Side-chain substitutions in a minibinder against an archaeal acyltransferase

The target was an acyltransferase from a Thorarchaeota archaeon, possibly a single domain of it: MDPKPKQHNYKKSIPENKYNPLSWIDPKAIIGDNCWIGSDVMISEHVEIGDNVSISCGVKIHDHDTSYNHATEKKVEITYYKVKIGSNTQIGSNSVIVPTDKDLTIGDNVIVGALSLVKHDIPDRHIMGGNPLRFIGDVIINSKKRGKNDTSS

The starting design was a minibinder of 93 residues: SNLEEFLSGMSEDDALIFSKAYDYLMKKMEDPSFRDKFLNSKDRDGILKELFPEFMKEATKEDPNISKLLSPKEMDDLAEAFIRYVQYEIENQ

Modelled complex:
Amino acid sequence: MDPKPKQHNYKKSIPENKYNPLSWIDPKAIIGDNCWIGSDVMISEHVEIGDNVSISCGVKIHDHDTSYNHATEKKVEITYYKVKIGSNTQIGSNSVIVPTDKDLTIGDNVIVGALSLVKHDIPDRHIMGGNPLRFIGDVIINSKKRGKNDTSS
Amino acid sequence: SNLEEFLSGMSEDDALIFSKAYDYLMKKMEDPSFRDKFLNSKDRDGILKELFPEFMKEATKEDPNISKLLSPKEMDDLAEAFIRYVQYEIENQ
Repeated sequence: MDPKPKQHNYKKSIPENKYNPLSWIDPKAIIGDNCWIGSDVMISEHVEIGDNVSISCGVKIHDHDTSYNHATEKKVEITYYKVKIGSNTQIGSNSVIVPTDKDLTIGDNVIVGALSLVKHDIPDRHIMGGNPLRFIGDVIINSKKRGKNDTSS
Repeated sequence: SNLEEFLSGMSEDDALIFSKAYDYLMKKMEDPSFRDKFLNSKDRDGILKELFPEFMKEATKEDPNISKLLSPKEMDDLAEAFIRYVQYEIENQ
């Protein structure tokens, strides 16, 4: 692989962060205590993350969508939105969080499955999975079965 | 179905009560007056919060042990999950 990108001179490096040197985390993003951020993660400027949140590898958290701006040759303006992720929430590997028409809130104690496309709010305690993304369980209720049926514990 | 998938993640006791609550709601929905009120209400959460205790009262008459399967907190948690699931189904059907 060439050591330099052919399209630009990247004089701006990936901003330093205290979580993972292999991930792009905007310095203005607000991230609470005891969070885990995997490699190859992107976290945009207008993102606020609570405490004890796990962002798995490959997750991309956008704060805008350029699709209509590009496809209409800039006739539709780009709007930036806030993205909030509540405390004790797990975002599964390679998921994409992208607000398209309003601020987006993922609540507390949520599980988002791997490879999820999140475009809409997710209330507290929801387990979300599948494509299209669906409400497939409740964290409190489902955890009882995990403890009961978990023979390794 | 969506319901079967949702139930599959629950313990046996939670799934039993949840499925019976769902059946109770479906039976109430056979009444056009209730169905129209429920589907058009701006406070469906309120209706469901009243319906769940009514369901449990009726279920306990049929099986006196059913209310003992879950603690009061566990029952409250299940009621909340039930309300959220029903609202999700309405919004996505």

The site ran from a target loop carrying D124 and R125, across strand residues H126 and R134 to D138, to a helical stretch with I140, I141, K144, K145 and K148. It thus offered hydrophobic side chains flanked by mostly positive charges. The binder faced it with helices 1, 2 and 6. Throughout, residues numbered above 120 are the target's, and the rest are the binder's. All structures and outcomes here came from computational prediction and may not match what real proteins do.

The first variant changed E to I at position 5, F to Y at position 6 and E to D at position 80. In the starting design, which was the initial reference, E5 formed a salt bridge with the target's R134 and touched I136, F6 lay across F135, I136 and G137, and E80 rested against R125. The combination was predicted to be very harmful. The binder could no longer be placed reliably, so the contacts could not show which substitution was responsible.

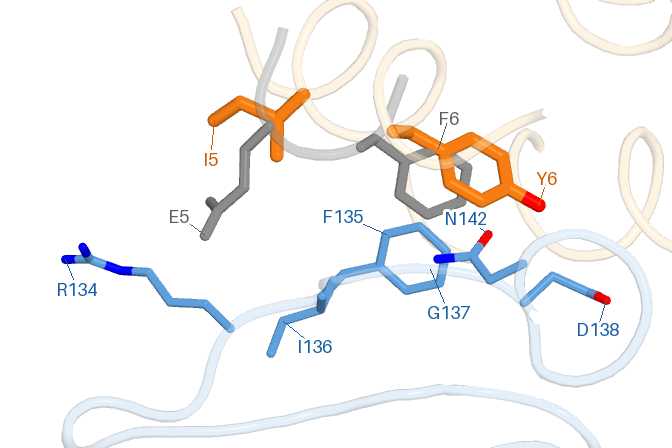
F to Y at position 6 and E to I at position 5 near target R134 to D138, with old side chains gray, new ones orange and target residues blue. Each close-up shows one of several predicted models, with close polar atoms joined by dashes; some don't hold up in repeat predictions, and the text doesn't count them.

Next came Q to M at position 87, a helix 6 residue without a consistent target contact. This was predicted to be neutral. The methionine did not engage the target either, which probably explained the indifference, and it was not kept.

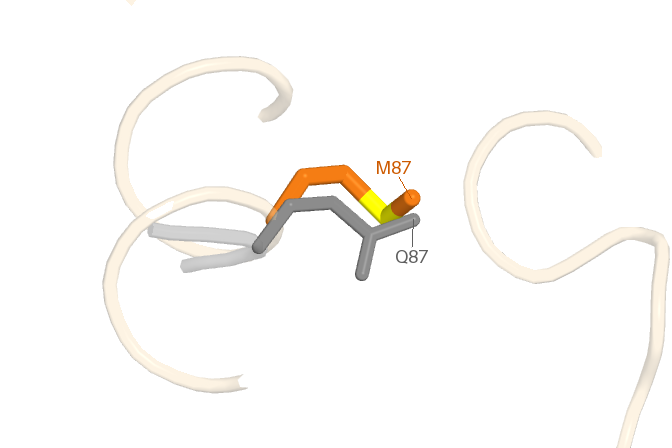
Q to M at position 87, with no target residue near enough to draw.

Another variant combined E to F at position 5, D to F at position 14 and D to Y at position 77. E5 paired with the target's R134, D14 in helix 2 paired with K144 and touched I141, and D77 in helix 6 made a backbone hydrogen bond to R125 and touched I140. These substitutions were predicted to be severely harmful, leaving no dependable binding arrangement. Trading three carboxylates for bulky rings may have suited this positively charged surface poorly.

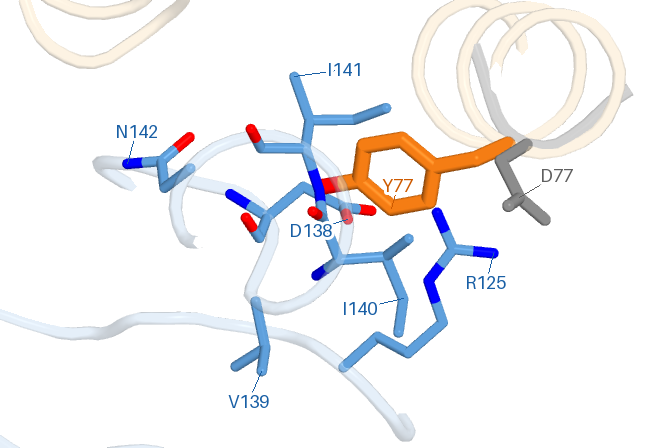
D to Y at position 77, overlaid on the reference pose, near target R125, I140 and I141.

The following variant changed E to M at position 5, G to W at position 9 and D to F at position 77. E5 and D77 had the contacts just described, while G9 in helix 1 only grazed the target's N142 and K145. A strongly harmful effect was predicted, and the binder's placement became uncertain. Lost negative charge or crowding by tryptophan could have contributed.

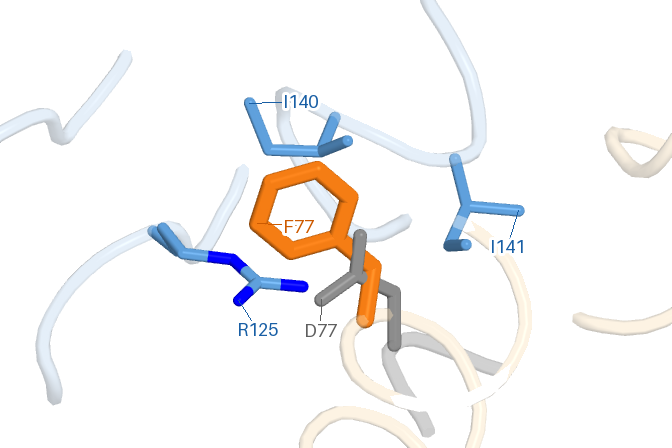
D to F at position 77 beside target R125, I140 and I141.

S to L at position 11 altered the loop after helix 1, where serine just brushed the target's K145. The substitution was predicted to be helpful. Leucine settled against K144, K145 and K148. Lysine carries its charge at the end of a long hydrocarbon stem, so these residues probably offered a nonpolar surface that serine was too small and polar to use. This variant became the reference.

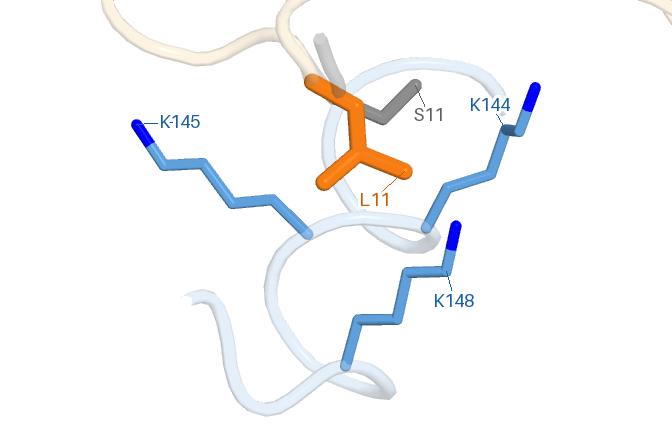
S to L at position 11 beside target K144, K145 and K148.

On that background came G to F at position 9, L to Y at position 11 and D to L at position 14. G9 had scarcely reached the target, L11 lay against the lysines, and D14 contacted I141 and paired with K144. Together they were predicted to be very harmful. No trustworthy complex emerged, perhaps because the rings crowded the target helix or because the salt bridge was gone.

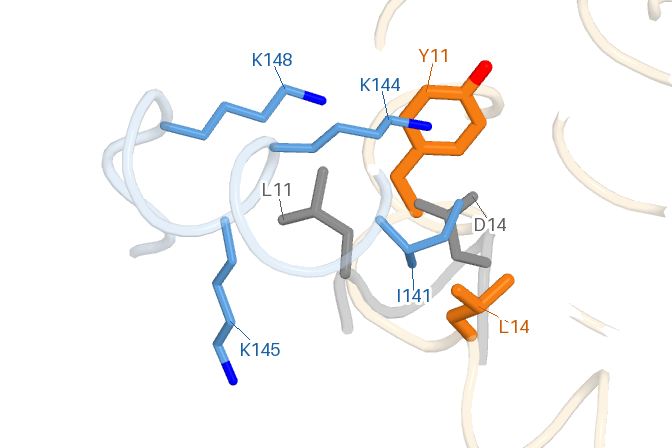
D to L at position 14 and L to Y at position 11, overlaid on the reference pose, near target I141, K144, K145 and K148.

E to D at position 80 was then tried alone, shortening the side chain that leaned on the target's R125. It was predicted to be harmless but brought no gain, so E80 stayed. Aspartate formed a salt bridge with R125, while the binder's R84 lost contact with H126. The two effects may have cancelled, and exposed salt bridges often add little because water competes for both charges.

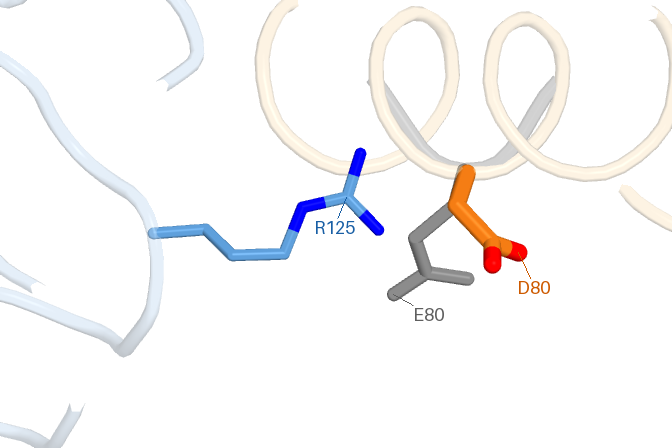
E to D at position 80 beside target R125.

Y to F at position 88 removed a hydroxyl from helix 6. The tyrosine had touched the target's R134 and F135 and hydrogen-bonded to the F135 backbone. This change was predicted to be harmful. Phenylalanine still met F135 and reached M128, but lacked the hydrogen bond and the R134 contact, and the binder's R84 no longer sat near R125 and H126. The hydroxyl may have helped position this end of the helix.

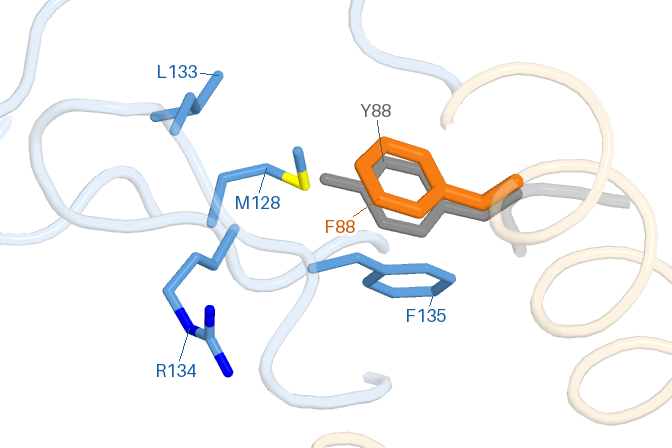
Y to F at position 88 among target M128, L133, R134 and F135.

R to I at position 84 replaced an arginine that hydrogen-bonded to the backbone of the target's D124 and lay against H126 and F135, close to the like charge of R125. The predicted effect was very harmful. Isoleucine kept the H126 and F135 contacts but not the hydrogen bond, and the binder's E5 and F6 lost touch with I136. Relieving charge repulsion apparently did not compensate for a shorter, branched side chain.

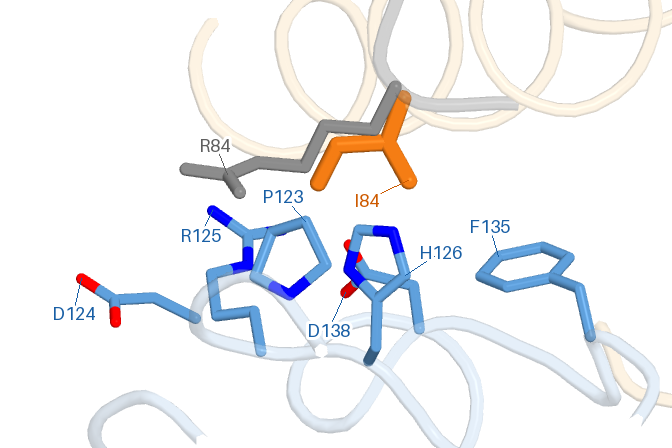
R to I at position 84 near target D124, R125, H126 and F135.

The next variant combined I to V at position 17, R to F at position 84 and Y to R at position 85. I17 had no regular target contact, R84 sat as just described, and Y85 touched the target's F135. This set was predicted to be helpful and became the reference. F84 lay against R125, H126 and F135, while R85 touched F135 and hydrogen-bonded to its backbone. V17 remained out of contact. Plausibly the ring filled the space without repelling R125 while the new arginine added a polar anchor, but this variant could not apportion the credit.

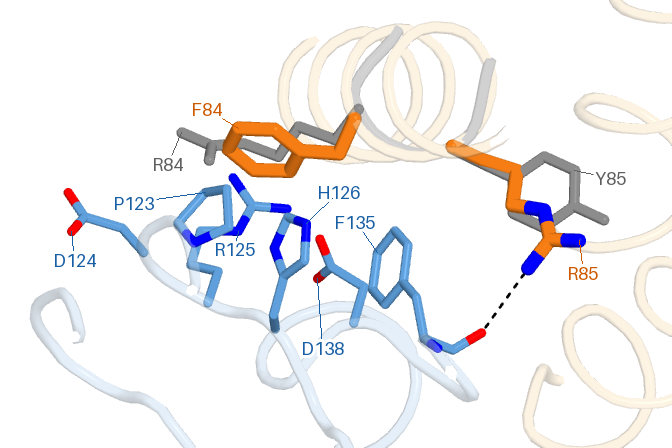
R to F at position 84 and Y to R at position 85 near target R125, H126 and F135.

F to M at position 6, L to K at position 70 and E to D at position 80 followed. F6 covered target residues F135 to G137, the loop residue L70 skimmed K144, and E80 touched R125. The trio was predicted to be severely harmful, with no well-defined complex. Since D80 had been tolerated earlier, suspicion fell on losing the ring or placing a lysine near K144.

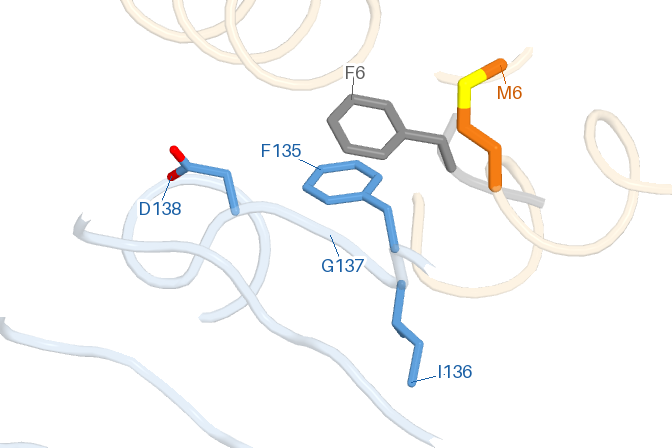
F to M at position 6 beside target F135 to D138.

Another combination was L to I at position 11, E to Q at position 74 and R to S at position 85. L11 contacted the target's lysines, E74 formed a salt bridge with K144, and R85 held the F135 backbone. It was predicted to be very harmful, and the binder's position was unresolved. Disturbing both ends of the interface at once may have been too much.

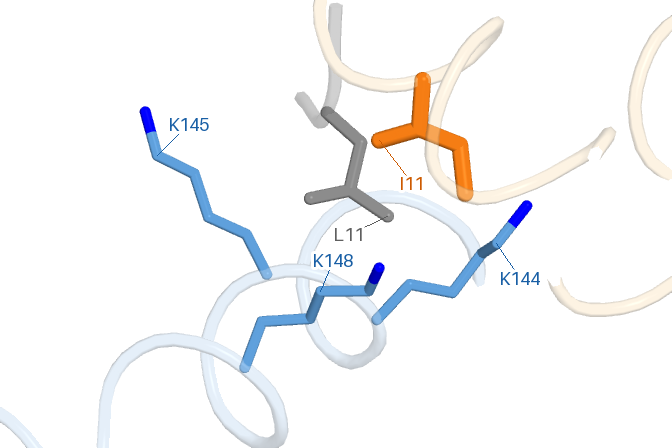
L to I at position 11, overlaid on the reference pose, near target K144, K145 and K148.

F to V at position 84 replaced the ring lying against the target's R125, H126 and F135. A strongly harmful result was predicted. Valine reached only F135. Together with the isoleucine result, this suggested that the position needed the reach of arginine or phenylalanine, and side chains branched next to the backbone also tend to suit helices poorly.

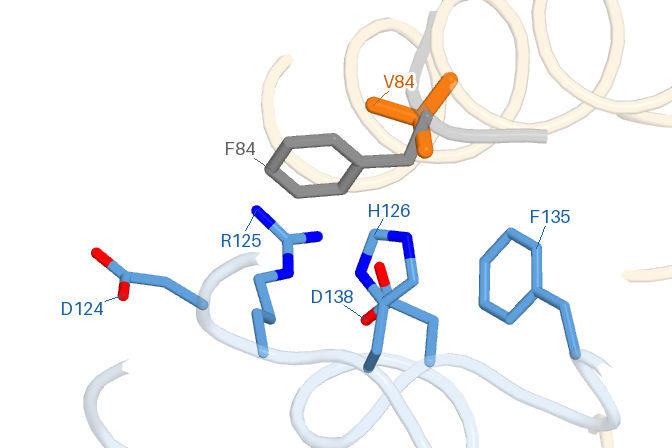
F to V at position 84 near target R125, H126 and F135.

F to Y at position 6, now alone, added a hydroxyl to the ring covering the target's F135, I136 and G137. It was predicted to be very harmful. Tyrosine touched the same residues, and only the contact between the binder's E5 and I136 disappeared, which hardly explained so large an effect. One possibility was that the hydroxyl lacked room or a polar partner.

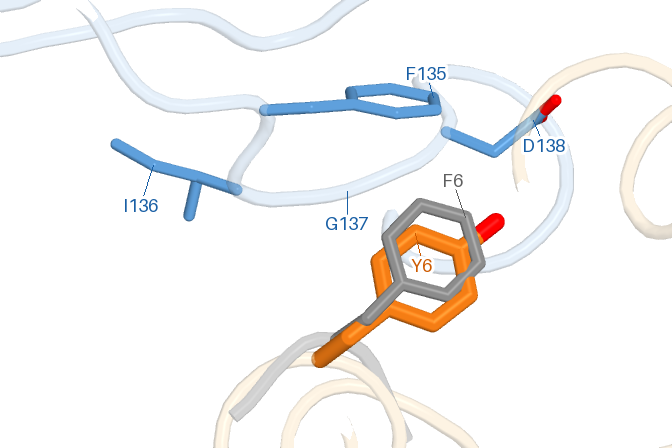
F to Y at position 6 beside target F135 to D138.

R to H at position 85 replaced the arginine that touched the target's F135 and bonded to its backbone. The prediction was again very harmful. Histidine made only glancing contact with F135, without the hydrogen bond, and the binder's E5 lost contact with I136. Histidine was probably too short to do the arginine's job.

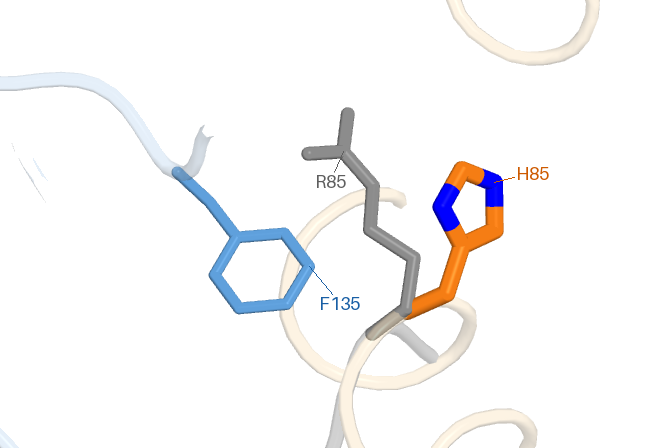
R to H at position 85 beside target F135.

The best design overall carried S to L at position 11, I to V at position 17, R to F at position 84 and Y to R at position 85. It was predicted to be far better than the start, with a confidently modelled interface: SNLEEFLSGMLEDDALVFSKAYDYLMKKMEDPSFRDKFLNSKDRDGILKELFPEFMKEATKEDPNISKLLSPKEMDDLAEAFIFRVQYEIENQ

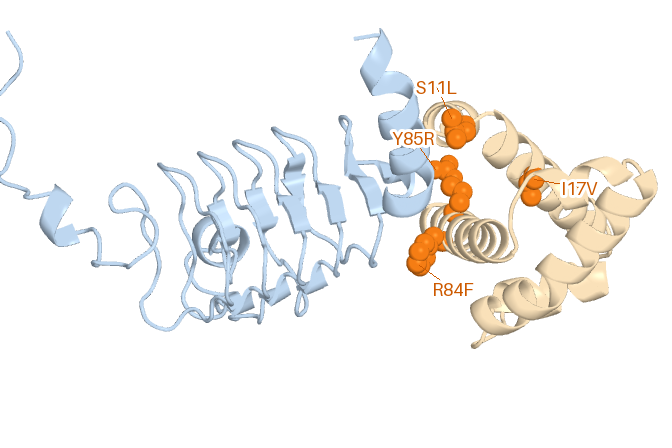
The final complex, with the target pale blue, the binder pale orange and side chains that differ from the start as orange spheres.

For this target, the predictions favored surrounding F135 with phenylalanines at binder positions 6 and 84, an arginine at 85 that could reach its backbone, and a tyrosine at 88. At the target helix they favored leucine at position 11 against the lysine stems. Acidic residues at binder positions 5, 14 and 74 paired with R134 and K144 and seemed worth keeping, although none was changed alone. The predictions argued against tyrosine at 6, isoleucine or valine at 84, histidine at 85, phenylalanine at 88, and combinations that traded interface carboxylates for bulky hydrophobic groups.